Client: The target is a tape measure chaperone, with this sequence: MSISISAIKAKTDKKYEVTLNYPGVAGFEVTLRYTPNHVLTRIMERSEKIIMVNGRAQGRESDVPKFCEAIAEEAMVSWEGLTVKKLADLILVDLEGSGVEDLDAEVPFSLANAADLLKECPAFMEFVTGSMTDIGNFRTI

The starting design is a 65-residue minibinder: SRRERRKLVRAFRRFFRRMLRRWRREFREAKERGELSEAQQRAFANSIHRAERRMRRFVRRLERQ

Folding the sequences together gives this model.
Amino acid sequence: MSISISAIKAKTDKKYEVTLNYPGVAGFEVTLRYTPNHVLTRIMERSEKIIMVNGRAQGRESDVPKFCEAIAEEAMVSWEGLTVKKLADLILVDLEGSGVEDLDAEVPFSLANAADLLKECPAFMEFVTGSMTDIGNFRTI
Amino acid sequence: SRRERRKLVRAFRRFFRRMLRRWRREFREAKERGELSEAQQRAFANSIHRAERRMRRFVRRLERQ
């Protein structure tokens, strides 16, 4: 009988996922992972550029697409119930010009779609970042 | 540590600042082109305002930890 640190960590990670209803959009559910500080550090490290002027580091700049990708990869598991029609209420888009025939079609969860929604929708970005760092959302009852 | 927490706080503050600038610019451009209904203008402007407040709260929580 041996104790495996990796098995303990794996069980801990499963405890820290939650499915939440997205506020104000009926039927849209998002499943998130808890992101403690070491995960946030990983997001940061993947997502910043050093600004170079004349061969000298002058500061750091945020790489917005990489930040959104890293948030999606580290904090998001899935979503259900996001239709094209609902998407039009969340981002600046012209449905008539979109070429999408079925507005009830669902937008599938993928890391690319999740990163794009974070980038394009202020309300979604605040929902994800606020929810993923609040341990109170992840406690099992 | 404390040093890593400060780096984290600064990184997310930079990221959120750039996101807010981007959303405000895109909103202004769409509005000037006449592409938004009154309801869309109100909803998107409100979402930017809420996001700004929540991002400030997020950063404050990181600082306290």

Where does it sit?

Consultant: Its two helices lie across a mostly helical surface. The target offers nonpolar side chains at Leu40, Met44, Val64, Phe67, Pro122 and Met125, a loop carrying Leu92, and charged residues including Glu48, Lys119, Glu120 and Glu126. All the structures and binding outcomes here are computational predictions, not experimental measurements.

Client: The first variant combines R18A and Q40K. Binder Arg18 forms a salt bridge with target Glu61 and a hydrogen bond to the Ser62 backbone, while binder Gln40 has no steady partner. What happens?

Consultant: The pair is predicted to strengthen binding, and this becomes the parent sequence. Ala18 only grazes target Val64, but Lys40 hydrogen-bonds to the target backbone at Ala88 and Ile91. Lysine's amino group suits exposed carbonyls, which may explain the gain, though neither replacement is tested alone.

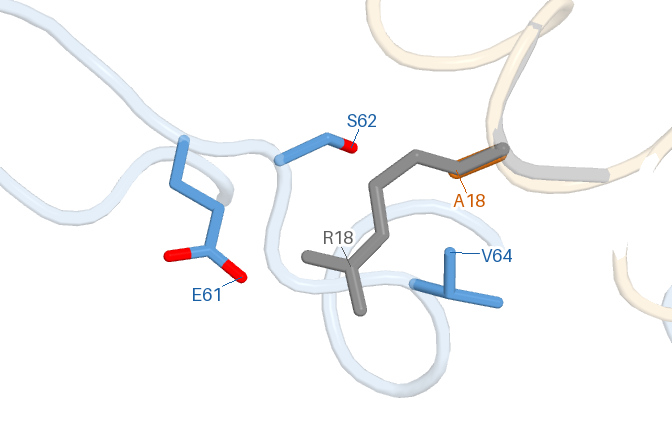
R18A near target Glu61, Ser62 and Val64, with the old side chain gray, the new one orange and target residues blue. These views use one predicted model apiece and draw its polar contacts as dashes; some don't hold up in repeat predictions, and the text doesn't count them.

Client: What about F12Y with R22K? Phe12 rests against target Leu40, Ile43 and Phe67, and Arg22 against the target's similarly charged Lys119.

Consultant: Predicted affinity is much lower, so the parent sequence stays. Lys22 gains a salt bridge to target Glu120, while Tyr12 moves to target Met44 and hydrogen-bonds to Glu126 and Thr129. The hydroxyl may draw the ring away from its nonpolar partners.

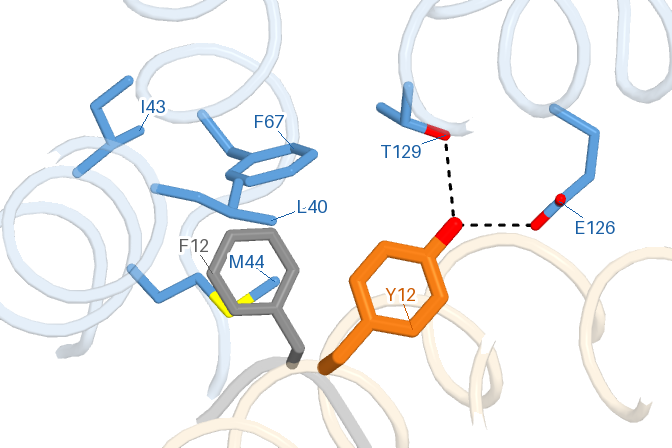
F12Y among target Leu40, Ile43, Met44, Phe67, Glu126 and Thr129.

Client: And K40R with A51I? Lys40 bonds to the target backbone, and Ala51 lies against target Pro122 and Glu126.

Consultant: They are predicted to weaken binding sharply, and neither is kept. Arg40 loses those hydrogen bonds, and Ile51 hardly reaches target Pro122. Binder Leu36 and Ile48 also lose contacts, suggesting that the larger side chains disturb a close fit.

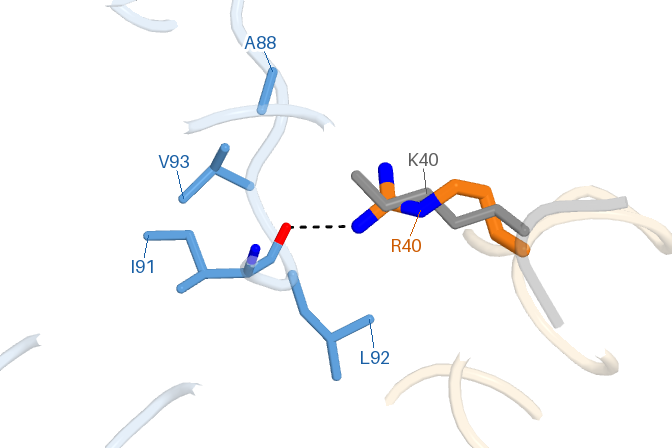
K40R beside target Ala88, Ile91, Leu92 and Val93.

Client: How does F12A with F44Y fare? Phe12 meets target Leu40, Ile43 and Phe67, and Phe44 meets target Leu92 and Pro122.

Consultant: Predicted affinity is about the same, and the parent sequence is retained. Ala12 makes little contact, while Tyr44 keeps both partners and adds a hydrogen bond to the target's Glu120 backbone. A loss and a gain may cancel, or both may be small.

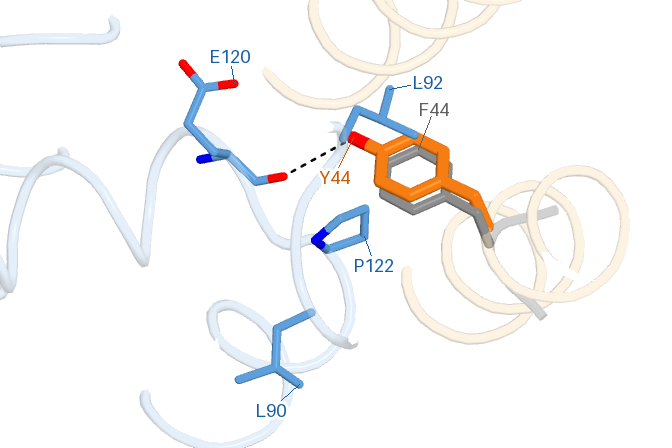
F44Y with target Leu90, Leu92, Glu120 and Pro122.

Client: K40I and R50H replace the binder's backbone-bonding lysine and an arginine paired with target Glu126. What follows?

Consultant: This variant is predicted to impair binding greatly and is dropped. Ile40 touches target Leu92 and Asp94, His50 finds no steady partner, and the binder shifts. Losing polar links at both positions is a plausible cause.

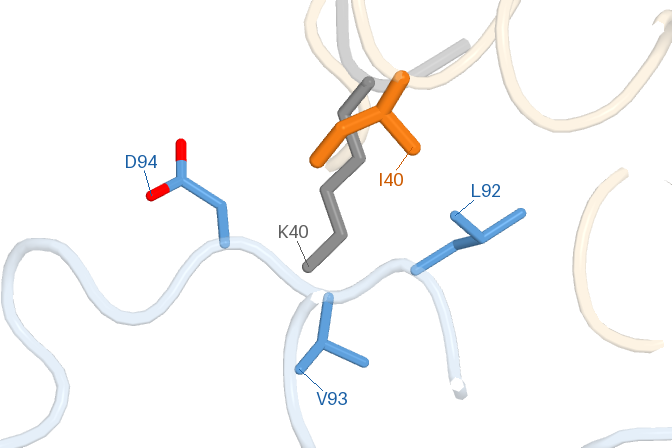
K40I near target Leu92, Val93 and Asp94, with the old binder laid onto the new pose.

Client: What does F58L do alone? Phe58 contacts target Leu40, Thr129 and Thr133.

Consultant: It leaves predicted binding essentially unchanged and is not adopted. Leu58 keeps target Thr129 and Thr133 but loses Leu40, so an aromatic ring seems dispensable here.

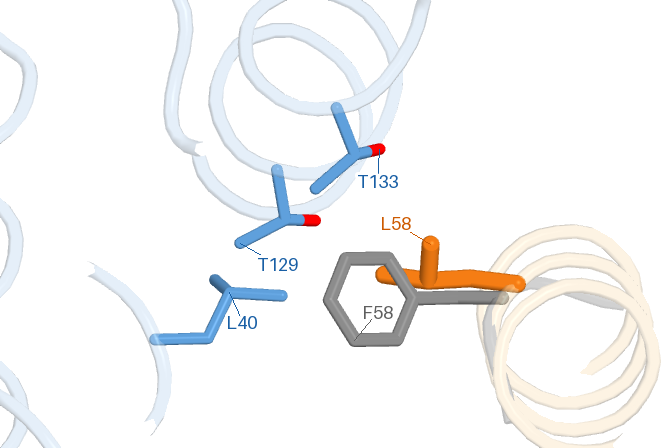
F58L with target Leu40, Thr129 and Thr133.

Client: Next are A11N and W23E. Ala11 touches target Met44. Trp23 hydrogen-bonds to the target's Lys119 backbone and covers Cys121, Pro122 and Met125.

Consultant: Predicted affinity is far lower, so both are discarded. Asn11 still touches target Met44, but Glu23 retains only Pro122 and sits near the target's Glu120. Trading a broad ring for a repelling charge probably hurts, although Asn11 may contribute.

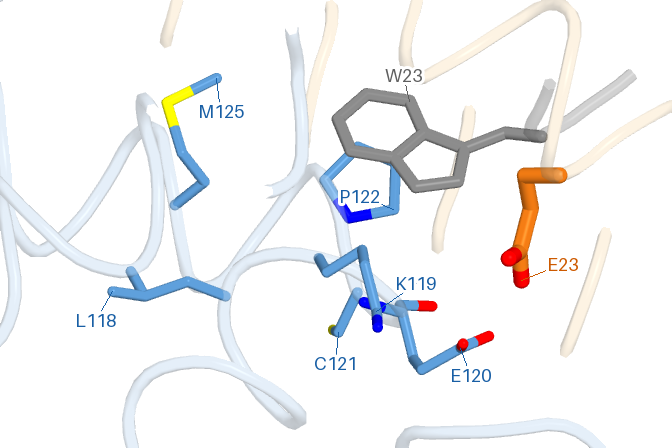
W23E among target Lys119, Glu120, Cys121, Pro122 and Met125.

Client: What of F27W with L62F? Phe27 just brushes target Leu92, and Leu62 is at the margin of target Asn37 and Leu40.

Consultant: Together they are predicted to weaken binding severely, and the parent sequence stands. Trp27 gains nothing. Phe62 settles against target Leu40, but binder Phe12 loses target Phe67, and binder Phe15 loses target Val64 and Cys68. Added bulk at the edges may unseat the center.

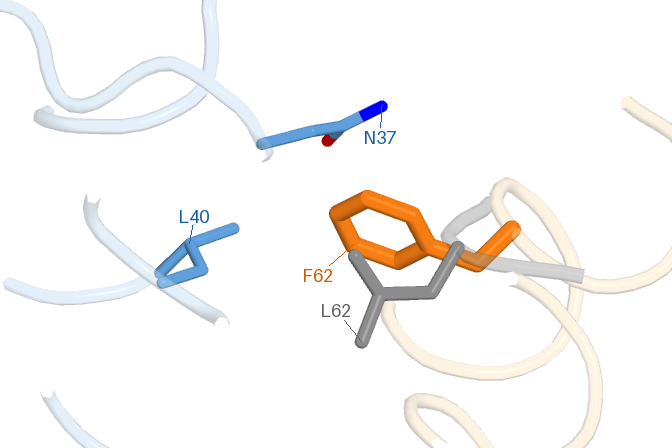
L62F beside target Asn37 and Leu40.

Client: Suppose F44Y comes with A51L. Both old residues touch target Pro122, with Phe44 also on target Leu92 and Ala51 on target Glu126.

Consultant: That combination has much lower predicted affinity and is set aside. Leu51 touches target Pro122, while Tyr44 keeps only target Leu92. Since Tyr44 is tolerated alongside F12A, and both variants enlarging Ala51 fare badly, crowding at position 51 is the likelier cause.

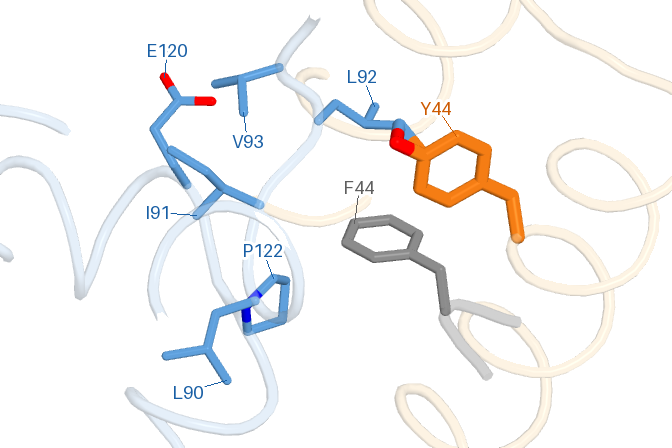
F44Y with target Leu90, Ile91, Leu92, Val93, Glu120 and Pro122.

Client: How about R22L with F58I? Arg22 lies against target Lys119, and Phe58 against target Leu40, Thr129 and Thr133.

Consultant: These are predicted to improve binding, and both join the parent sequence. Leu22 touches target Lys119 without bringing two positive charges together, and Ile58 rests on target Thr129 and Gly130. Binder Arg61 also gains a hydrogen bond to that glycine's backbone. Charge relief and the altered packing could each help.

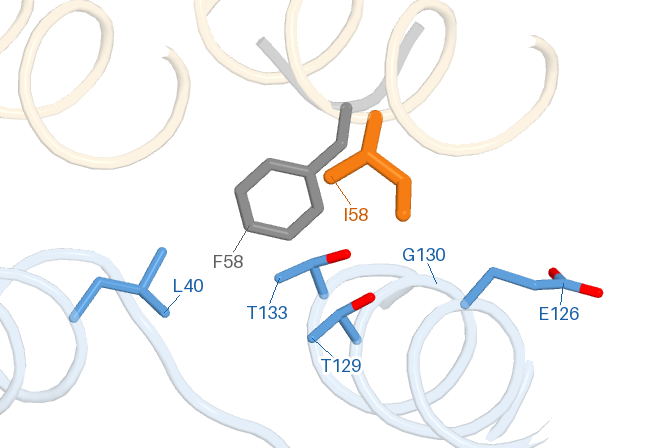
F58I among target Leu40, Glu126, Thr129, Gly130 and Thr133.

Client: Then M55Y with R61Y? Met55 skims target Met125 and Glu126. Arg61 hydrogen-bonds to target Gly130 and Thr133 and touches Asp134.

Consultant: The variant is predicted to impair binding strongly and is not kept. Tyr55 hydrogen-bonds to target Thr129, but Tyr61 has no lasting contact. The new bond probably cannot make up for the arginine's network.

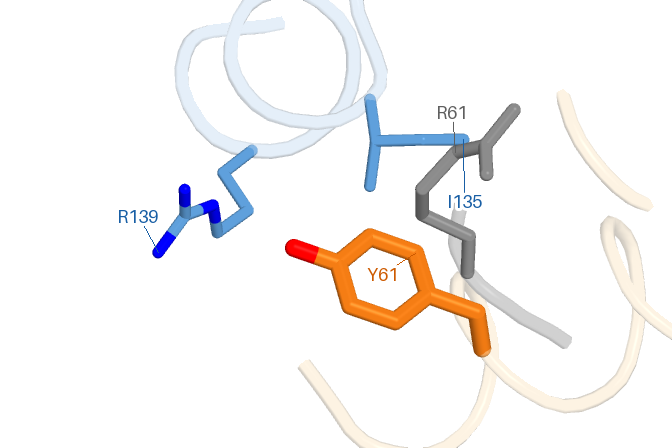
R61Y with target Ile135 and Arg139, the old binder superimposed on the new pose.

Client: And A11I with I48L? Ala11 sits on target Met44, while Ile48 now only grazes target Pro122.

Consultant: Predicted affinity is lower, so neither carries forward. Ile11 reaches target Met44, Glu45, Glu48 and Phe67, and Leu48 meets target Pro122. However, binder Leu8, Phe12 and Phe15 each lose a partner, so the local gains may come at the expense of nearby packing.

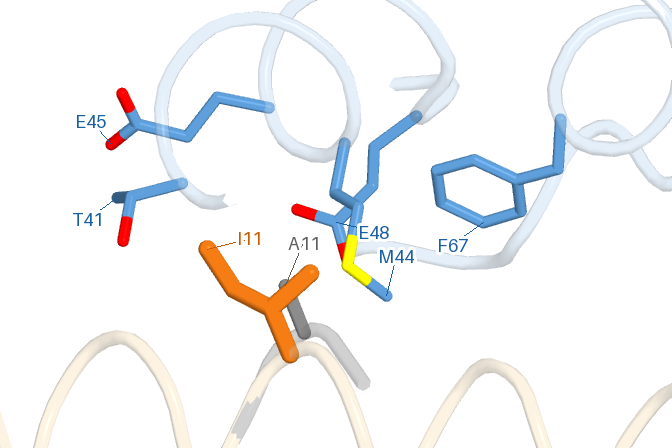
A11I among target Thr41, Met44, Glu45, Glu48 and Phe67.

Client: Consider F15I with K40M. Phe15 contacts target Ser62, Val64, Phe67, Cys68, Ile71 and Met125. Lys40 bonds to the target backbone at Ala88, Ile91 and Val93.

Consultant: The pair is predicted to weaken binding and is dropped. Ile15 picks up target Met44 but loses Cys68, Ile71 and Met125, while Met40 trades its hydrogen bonds for contact with target Leu92. Either loss could be responsible.

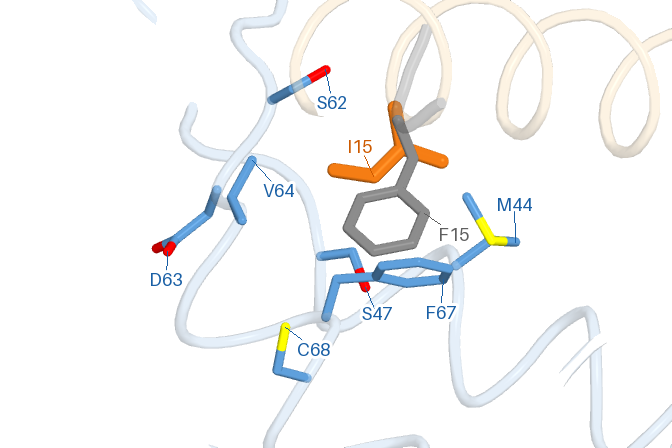
F15I with target Met44, Ser62, Val64, Phe67 and Cys68.

Client: What comes of M55I with Q65Y? Met55 makes only glancing contact with target Met125 and Glu126, as Gln65 does with target Asn37.

Consultant: They are predicted to impair binding, leaving the parent sequence in place. Ile55 has no steady partner, and Tyr65 scarcely reaches target Ile135. Packing also rearranges around binder Leu8 and Phe15, but the contacts give no clear cause.

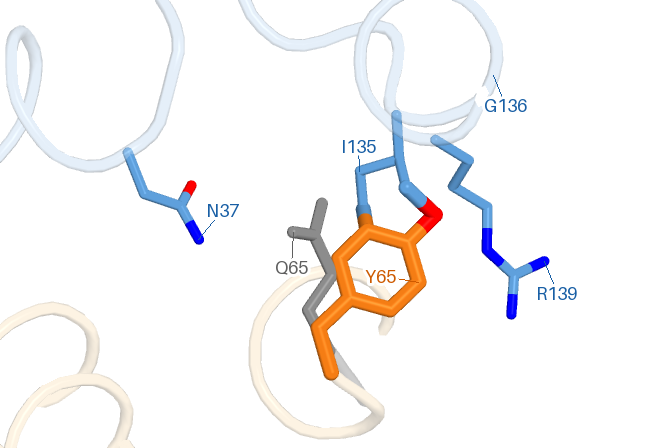
Q65Y near target Asn37, Ile135, Gly136 and Arg139.

Client: And M55H alone, replacing that same methionine beside target Met125 and Glu126?

Consultant: Predicted affinity is higher, and His55 enters the parent sequence. It lies against target Glu126 and hydrogen-bonds to it, so a compact polar ring seems to suit this acidic neighbor. The binder also shifts, bringing its Leu8 onto target Asn37 and Thr41 and its Phe12 onto target Met44. The gain belongs to this replacement, though perhaps not to that bond alone.

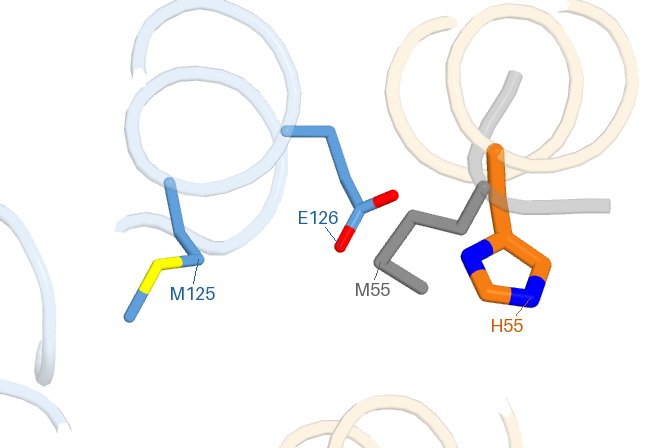
M55H beside target Met125 and Glu126.

Client: What about M19I with E26H? Met19 touches target Val64, Lys119, Pro122 and Met125, and Glu26 sits near the target's similarly charged Glu120.

Consultant: This variant is predicted to weaken binding and is not adopted. His26 removes the repulsion but finds no partner, and Ile19 loses target Lys119. Binder Leu36 and Phe44 lose contacts too. Flexible methionine may fit better than branched isoleucine.

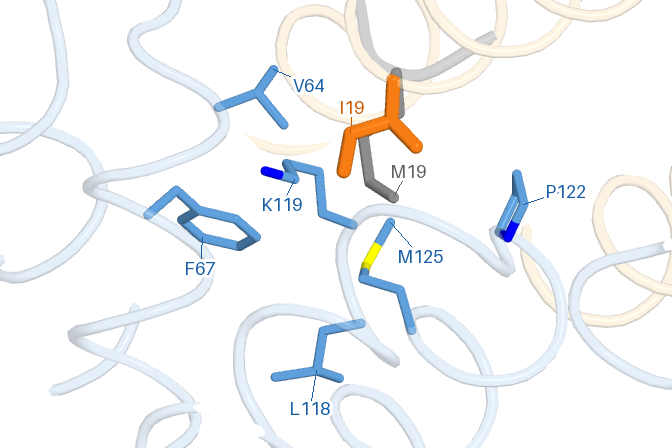
M19I among target Val64, Lys119, Pro122 and Met125.

Client: How do F15M and M19A fare? Phe15 now rests on target Met44, Ser47, Glu48, Ser62 and Phe67, and Met19 reaches from target Val64 to Met125.

Consultant: Their predicted affinity is lower, so both are left out. Met15 keeps much of the ring's neighborhood, but Ala19 touches only target Val64. The lost reach at position 19 is a likely contributor.

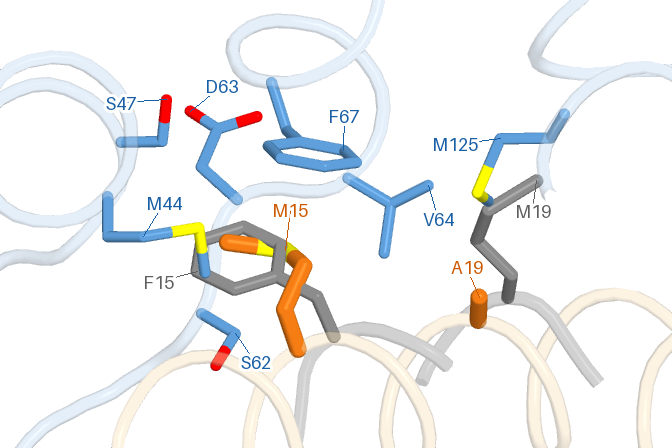
F15M and M19A with target Met44, Ser47, Ser62, Val64, Phe67 and Met125.

Client: And F16I with R61N? Phe16 touches target Glu126, while Arg61 engages target Gly130, Thr133 and Asp134.

Consultant: These are predicted to impair binding, and the parent sequence holds. Neither new side chain makes steady contact, and the pose moves. Both may be too short to reach the old partners.

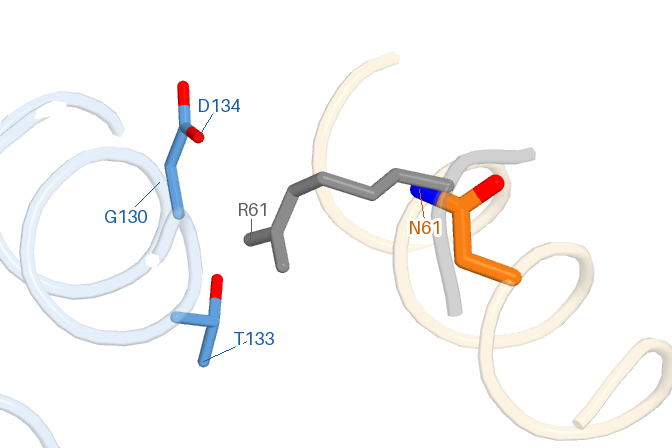
R61N near target Gly130, Thr133 and Asp134.

Client: What happens with R14K and K40Y? Arg14 forms a salt bridge with target Glu48, close to target Arg60, and Lys40 now only brushes target Ala88.

Consultant: Predicted affinity is far lower, and neither is kept. Lys14 preserves the salt bridge, and Tyr40 hydrogen-bonds to the target backbone at Leu92 and Val93. Its ring also presses on target Leu92, which binder Trp23 and Leu36 no longer contact, so it may displace useful packing.

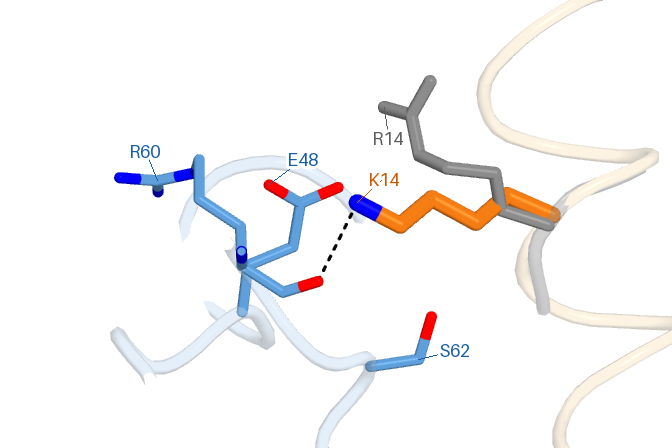
R14K with target Glu48, Arg60 and Ser62.

Client: Which design is best overall?

Consultant: The one carrying R18A, R22L, Q40K, M55H and F58I. Its predicted affinity is much higher than the starting design's, and its interface is modelled with confidence. Its sequence is: SRRERRKLVRAFRRFFRAMLRLWRREFREAKERGELSEAKQRAFANSIHRAERRHRRIVRRLERQ

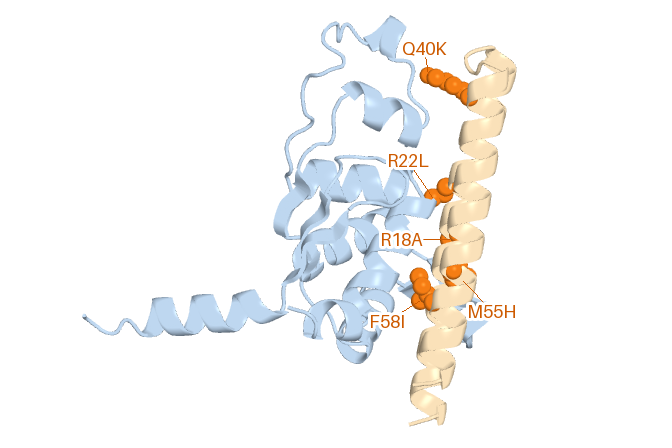
The whole final complex, with the target pale blue, the binder pale orange and side chains that differ from the start as orange spheres.

Client: What does this target want from a binder?

Consultant: The predictions favor a nonpolar center. Binder Leu8, Phe12 and Phe15 gather around target Met44, and the long Met19 spans target Val64 and Met125. The binder's aromatic Trp23 and Phe44 cover the target's Leu92 and Pro122 region. Around that center, the predictions favor hydrogen-bond donors: histidine at 55 for target Glu126, a long arginine at 61 for target Gly130 and Thr133, and a positive charge at 14 for target Glu48.

They also favor small residues at binder positions 11 and 51 and uncharged leucine at 22, while an aliphatic side chain suffices at 58. Lysine looks safest at 40, since every variant replacing it fares worse, although its final contact is slight. The changes to avoid appear to be an acid at 23, tyrosine at 12, shorter side chains at 19 or 61, and added bulk at 27 and 62. Most of these preferences are inferred from paired replacements, and a new contact is a poor guide to predicted binding when packing is lost elsewhere.